The target is a Cro/CI family transcriptional regulator from Castellaniella ginsengisoli. The site considered here is a mostly helical surface on which aromatic and aliphatic side chains lie among lysines and arginines.

Target sequence: MEKTPHPDSSLIDAFGGTSKVAEFFEITTGAVSQWRLTGMPKSRKKTLRFARPRVYRAWELASAQQPQPAEASNA

Starting nanobody (VHH) sequence: QVQLVESGGGLVQAGDSLRVSCAGSGFTFRIYAVGWFRQAPGKEREFVASIDEDGDTEYADSVRGRFTISRDNAESMMYLQMNSLKPEDTAVYYCAAVRSSGFNPNNPLLKLYWGQGTQVTVSS

This is the structural model for those sequences.
């Protein structure tokens, strides 16, 4: 069974990859690699949006054009 | 040199309000996006609220409707009005600033500036 990366994996790539994101948040590269499978916490994504809003917006636009399975809303 | 200094933290009761402030100096305040982050003991620093140079705001889901960010460019100040405080809001609150005009794929994350933080404690 192949593991499919979480859509947030492309957000990590847009911000320079696993090592750069780990350096920015001062966490392990393993923690960031786990996000590639499980997704980034919302607070972390808002922090990236604050830090580089144009990079984040470009990722949002690119992600909106990709087909996806039905998504569940979380509160 | 960019300097950010927070003030206004303290000990309050659940349900109370508190206003924290951030004074900026050493840069042209009005052209920076500014924001608040917080870090509770044993937890990761998390985003709270931001306001960009055009006045557009963003909030963490946990504070939306209770917290209000604002800025005064003439005085180089940013504020966070915190209403209906809860024990889970207890944290050190940090001011942050970024000049986000421009794209640099080689170093997209290296220009955040931070204050020293102000403690907010909410007792139940």
């Amino acid at each position: 069974m192949e593991k499919t990366p979480h859509p947030d994996s492309s957000l990590i790539d847009a911000f320079g990859g696993t090592s750069k994101v780990a350096e920015f948040f001062e966490i392990t590269t393993g923690a960031v690699s786990q996000w590639r499978l499980t997704g980034m916490p919302k607070s972390r994504k808002k922090t990236l949006r604050f830090a580089r809003p144009r990079v984040y917006r470009a990722w949002e636009l690119a992600s909106a054009q990709q087909p996806q399975p039905a998504e569940a809303s979380n509160a | 040199q960019v300097q950010l200094v927070e003030s206004g933290g303290g000990l309050v009761q659940a349900g109370d309000s508190l206003r924290v402030s951030c004074a900026g100096s050493g840069f042209t305040f009005r052209i920076y996006a500014v924001g608040w982050f917080r870090q509770a003991p044993g937890k990761e620093r998390e985003f709270v609220a931001s306001i960009d140079e055009d006045g557009d705001t963003e909030y963490a889901d946990s504070v939306r409707g209770r917290f209000t960010i604002s800025r005064d460019n003439a005085e180089s100040m940013m504020y966070l009005q915190m209403n209906s405080l809860k024990p889970e809001d207890t944290a050190v609150y940090y001011c942050a600033a970024v000049r986000s005009s421009g794209f640099n794929p080689n170093n997209p994350l290296l220009k955040l500036y931070w204050g020293q933080g102000t403690q907010v404690t909410v007792s139940s």

Residues are numbered sequentially along each chain, not by an antibody scheme. All structures and effects on binding are computed, not measured. Each variant is made from and compared with the reference, the best design up to that point. The first reference is the starting nanobody, which cannot be placed reliably on the target, so its residues have no assignable contacts.

A96F replaces a small alanine at the base of the binder's CDR3 with an aromatic ring. Should this mutation be made, recognition of the target is predicted to deteriorate. The variant also lacks a dependable binding mode, so no contact explains the loss, and A96 is kept.

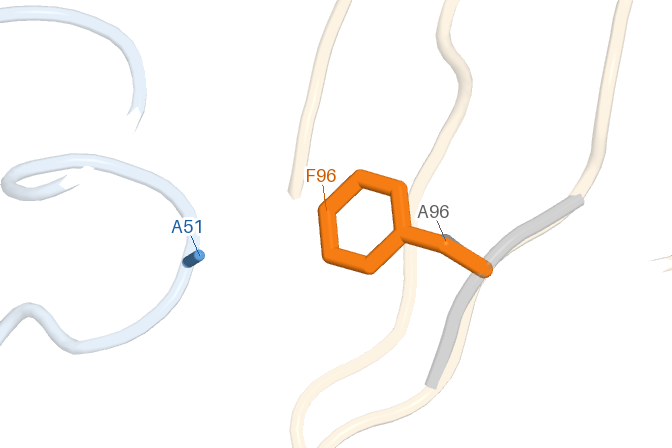
Binder mutation A96F is shown near target A51, with the old binder laid onto the new pose, the old side chain gray, the new one orange and the target residue blue. Each close-up shows one of several predicted models, with close polar atoms joined by dashes; the description keeps to bonds found in a majority of the models.

V34T adds a hydroxyl in CDR1, and P108F exchanges a rigid CDR3 proline for phenylalanine. Due to these mutations, the modelled interaction is undermined. The placement of the binder remains uncertain, and the effects of the two changes cannot be separated. Neither is retained.

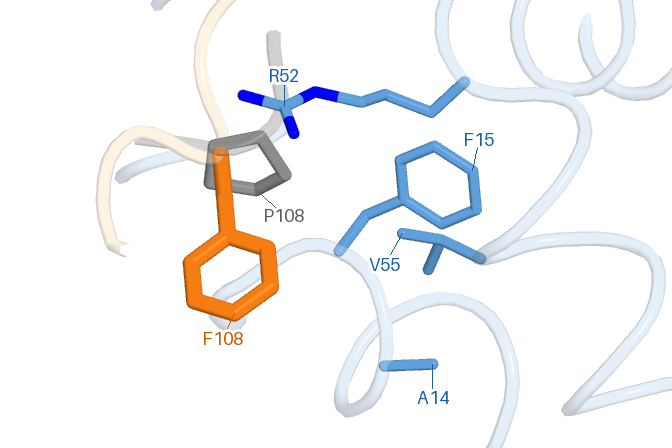
Binder mutation P108F is shown with target A14, F15, R52 and V55.

N107H puts an imidazole ring in place of an amide in CDR3. Following this mutation, the complex shows essentially unchanged predicted binding. H107 forms no persistent contact with the target, which is consistent with a neutral result, and the starting design remains the reference.

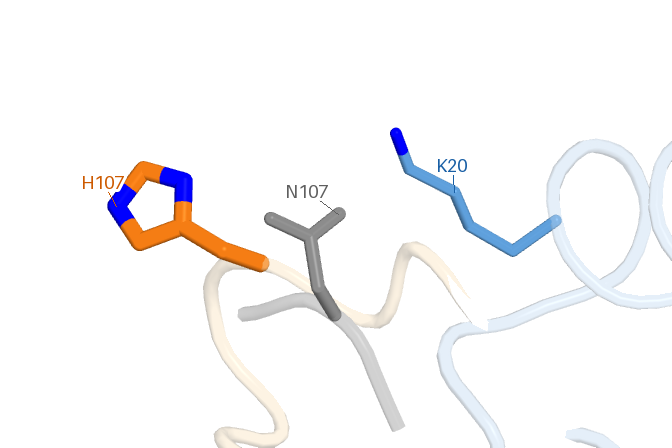
Binder mutation N107H is shown with target K20.

S100T and L112I introduce two β-branched side chains into CDR3. For this variant, computed affinity relative to the reference stays about level. T100 rests against target P53, and I112 against target F24 and F50. These plausible nonpolar contacts bring no net gain, and the pair is not adopted.

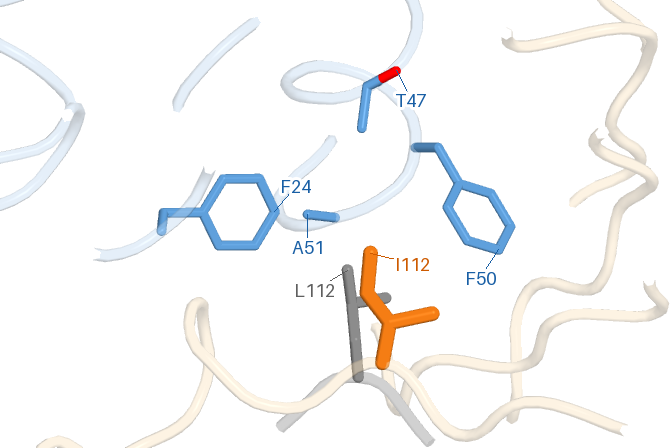
Binder mutation L112I is shown with target F24, T47, F50 and A51.

V98M, G102W and L112V together lengthen one CDR3 side chain, replace a flexible glycine with a bulky indole and shorten a leucine. Should all three be made, recognition is expected to deteriorate. No trustworthy arrangement of the complex emerges to show which change is responsible, and the reference stands.

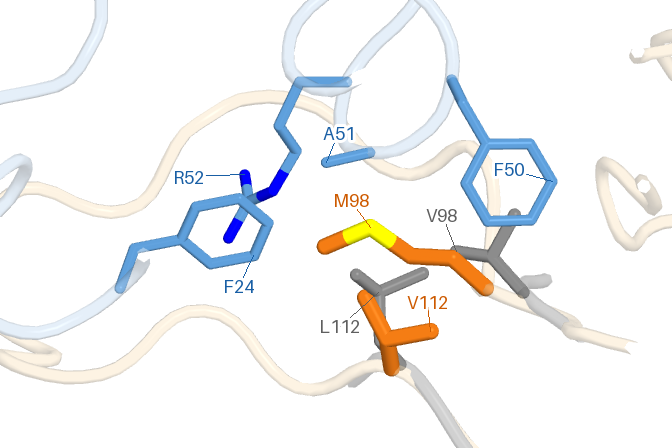
Binder mutations L112V and V98M are shown with target F24, F50, A51 and R52.

G35D places an acid at the end of CDR1, while L112R places a base in CDR3. Due to this pair, the predicted interaction is weakened. Charged groups are generally costly to bury, but without a reliable structure that explanation is speculative. Both mutations are dropped.

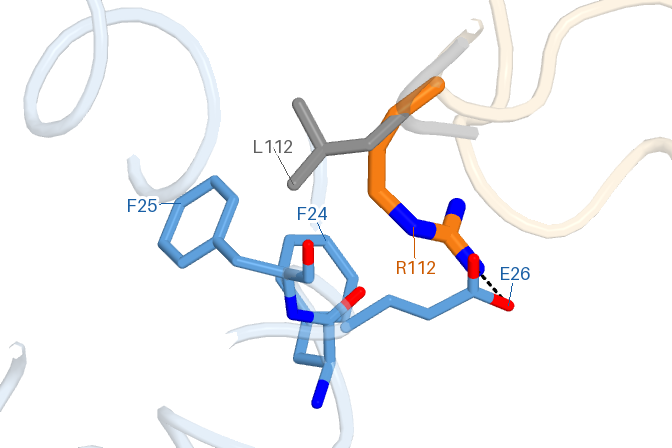
Binder mutation L112R is shown with target F24, F25 and E26, with the old binder laid onto the new pose.

S100T is combined with N107D, which turns a CDR3 amide into a carboxylate. Following these mutations, the complex shows improved predicted binding, and the variant becomes the reference. T100 again lies against target P53, whereas D107 has no consistent partner. The added methyl group may suit the proline ring, and a negative charge may suit this basic surface. Neither mutation is tested alone, however, and S100T gives no gain alongside L112I, so the improvement belongs to the pair.

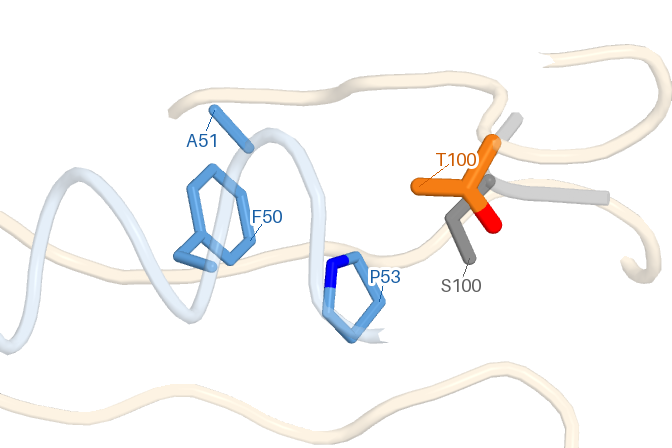
Binder mutation S100T is shown with target F50, A51 and P53.

G35Y and F103W enlarge two binder residues: G35, which only grazes target F50 in the new reference, and F103 in CDR3, which lies against target R52. For this variant, predicted affinity falls sharply. The binder no longer has a well-defined position on the target. There may be too little room for one or both larger rings, and neither is kept.

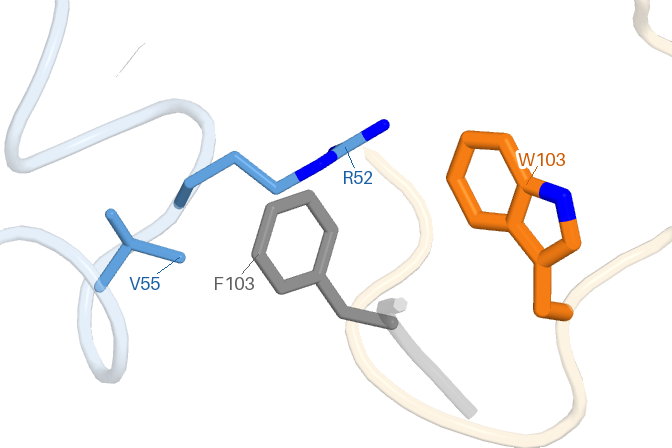
Binder mutation F103W is shown with target R52 and V55, with the variant laid onto the earlier design's pose.

A33L alters a CDR1 residue in marginal contact with target F50, and L110F alters a CDR3 residue nestled against target F15, F24 and R52. Should both be made, recognition is predicted to deteriorate severely. Neither new side chain can be located on the target with confidence. Crowding is a possible cause, although no contact demonstrates it, and the reference is unchanged.

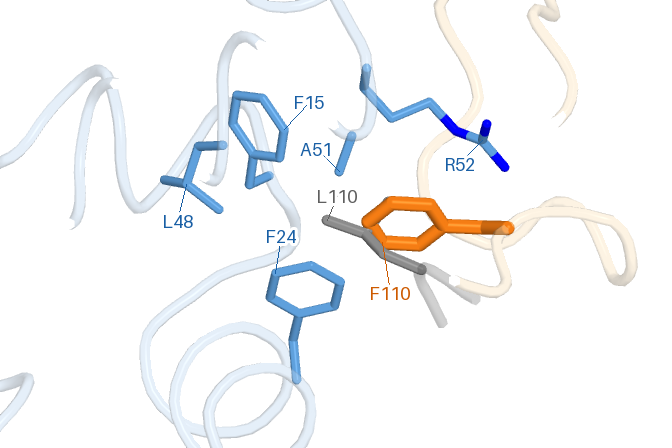
Binder mutation L110F is shown with target F15, F24, L48, A51 and R52.

L110F alone replaces the same leucine beside target F15, F24 and R52, leaving binder A33 intact. Due to this mutation, the modelled interaction is undermined, and the variant is set aside. The binding mode is again unresolved, so contacts offer no explanation. Phenylalanine is unfavorable in this background, and the larger loss in the double mutant suggests that A33L carries a cost of its own.

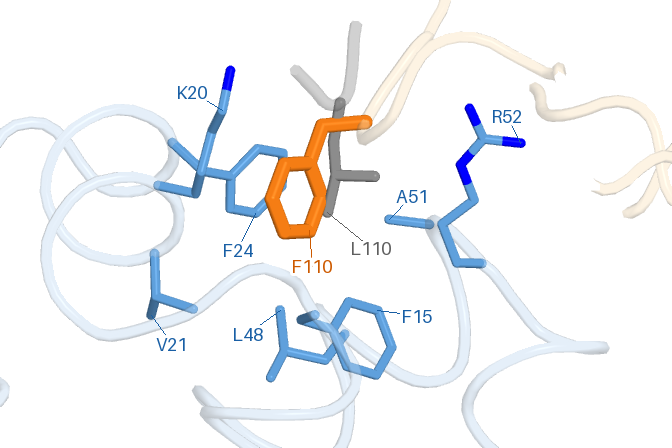
Binder mutation L110F is shown with target F15, K20, V21, F24, L48, A51 and R52.

I31L, E58M and L109N change CDR1, CDR2 and CDR3, respectively. In the reference, I31 has no regular partner and L109 just brushes target E23, while E58 lies along target K46 and forms salt bridges with it and with target R49. Following these mutations, the complex shows greatly improved predicted binding, and all three pass into the new reference. L31 and N109 make no lasting target contact. M58 gives up the salt bridges but fits against target K46, R49 and F50. A flexible nonpolar side chain probably suits the aromatic ring and the aliphatic stems of the basic residues, while avoiding the cost of desolvating a carboxylate.

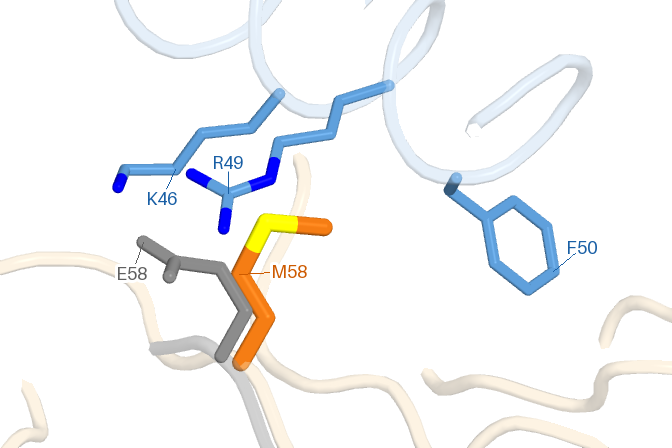
Binder mutation E58M is shown with target K46, R49 and F50.

M58E restores the original glutamate, removing the methionine that meets target K46, R49 and F50. For this variant, computed affinity falls steeply, and M58 stays. The complex loses its defined geometry even though binder L31 and N109 remain. This single reversal shows that methionine matters in the current background, and it suggests that nonpolar packing is worth more here than charge pairing.

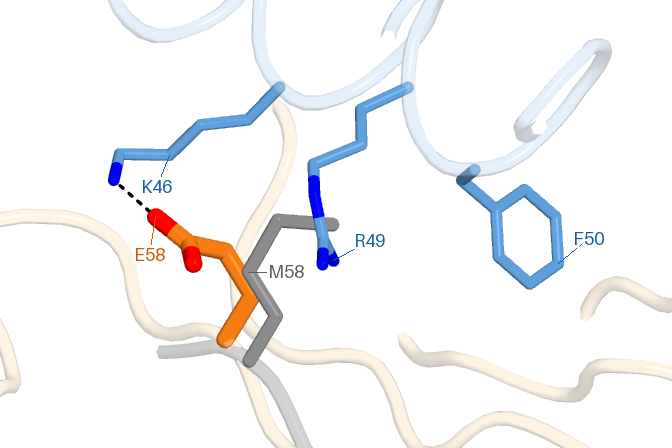
Binder mutation M58E is shown with target K46, R49 and F50.

L112V shortens the CDR3 leucine that sits against target F24 and F50. Should this mutation be made, recognition is expected to deteriorate markedly. V112 still touches target F24 but loses F50, which suggests that valine is too short to span the two rings. The leucine is retained.

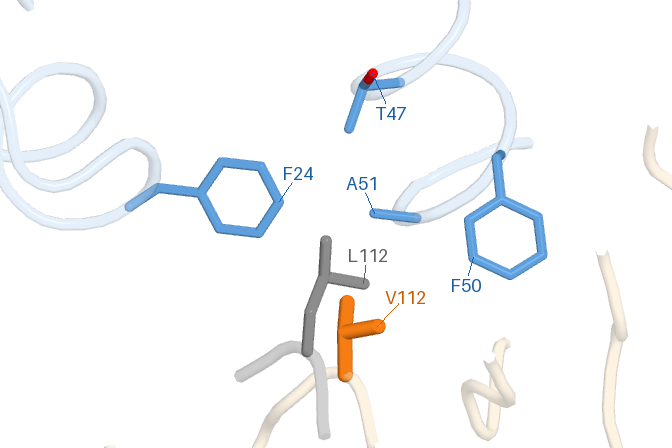
Binder mutation L112V is shown with target F24, T47, F50 and A51.

L112T replaces that same leucine, next to target F24 and F50, with a smaller and more polar residue. Due to this mutation, the predicted interaction is strongly undermined, and the reference holds. No contacts can be assigned reliably. Threonine has the short reach of valine and would also bring a hydroxyl to an aromatic patch. By comparison, the longer isoleucine reaches both rings in the earlier, neutral variant with S100T.

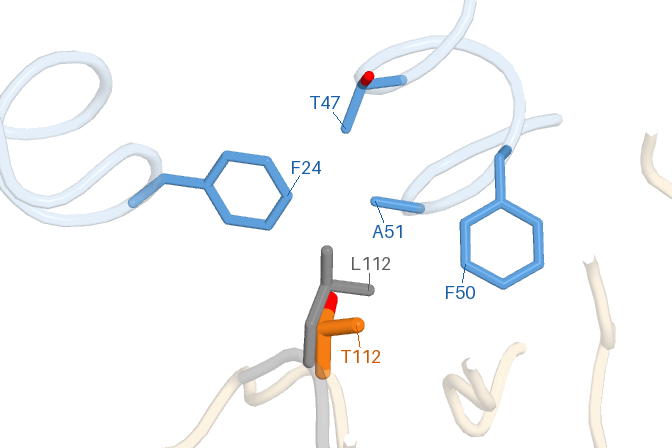
Binder mutation L112T is shown with target F24, T47, F50 and A51.

L110F is now made in the reference carrying L31, M58 and N109, where L110 contacts only target R52. Following this mutation, the complex shows much improved predicted binding, and the variant becomes the reference. F110 engages target F15, K20, F24, A51 and R52, and binder N109 gains a backbone hydrogen bond to target R52. The ring appears to fill a hydrophobic recess that leucine leaves largely empty in this background. Because the same mutation is unfavorable before I31L, E58M and L109N, its benefit depends on at least one of them. Anchoring by M58 or a loop adjustment around N109 could account for this, but the variants do not distinguish them.

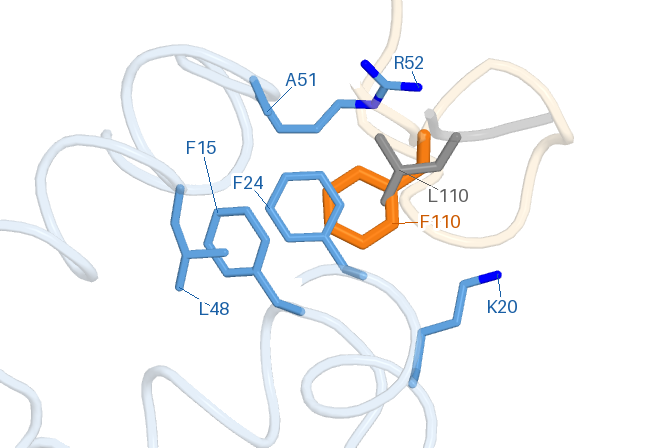
Binder mutation L110F is shown with target F15, K20, F24, L48, A51 and R52.

G35E and Y59N change residues with only glancing contacts, G35 with target F50 and Y59, in CDR2, with target K46. For this variant, predicted affinity falls substantially, and neither mutation is kept. The binder adopts a different orientation, in which E35 forms a salt bridge with target R44 and N59 skims target T38. The new ion pair apparently fails to compensate for leaving the previous arrangement, although neither mutation can be blamed individually.

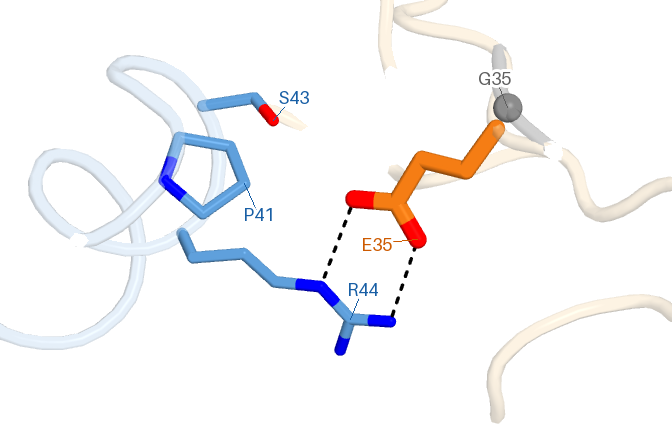
Binder mutation G35E is shown with target P41, S43 and R44, with the old binder laid onto the new pose.

The best design overall carries I31L, E58M, S100T, N107D, L109N and L110F. Its predicted binding is far better than that of the starting nanobody, and its interface is modelled with confidence.

Final sequence: QVQLVESGGGLVQAGDSLRVSCAGSGFTFRLYAVGWFRQAPGKEREFVASIDEDGDTMYADSVRGRFTISRDNAESMMYLQMNSLKPEDTAVYYCAAVRTSGFNPNDPNFKLYWGQGTQVTVSS

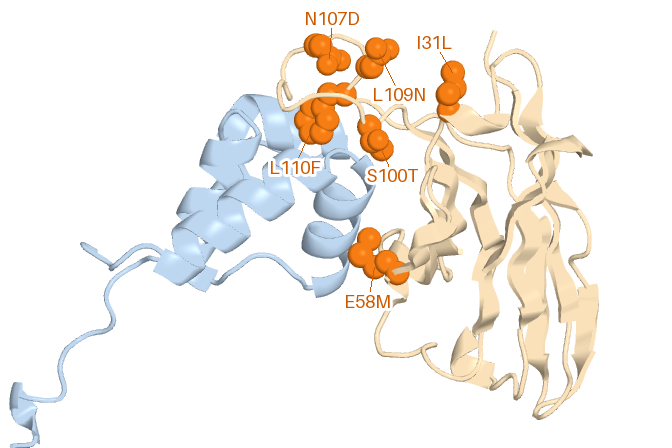
The whole final complex is shown with the target pale blue, the binder pale orange and the side chains that differ from the start as orange spheres.

The predictions favor a binder that covers target F15, F24 and F50 with well-fitted nonpolar side chains. Single mutations support three positions most directly: methionine rather than glutamate at binder position 58, a leucine at 112 that reaches both target F24 and F50, and phenylalanine at 110 once L31, M58 and N109 are present. Target F50 is further enclosed by binder A33, S50 and V98 and by framework residues F37 and F47. Elsewhere in CDR3, T100, F103 and P105 meet target P53, R54 and F15, respectively.

Polar contacts surround this core, although their individual contributions are untested. In the final model, target R52 forms a salt bridge with binder D107 and backbone hydrogen bonds with binder R99 and N109. The binder's framework acids E44 and D61 pair with target R44 and K42, while binder R64 lies close to the like charge of target K46.

The predictions disfavor short or polar residues at binder position 112 and the exchange of packing for salt bridges at 58. They also suggest keeping binder A33 and G35 small, since every variant that enlarges either fares worse, though always in combination with another mutation. Finally, they favor retesting a plausible hydrophobic mutation after other parts of the interface change, because the same side chain can hinder one design and help another.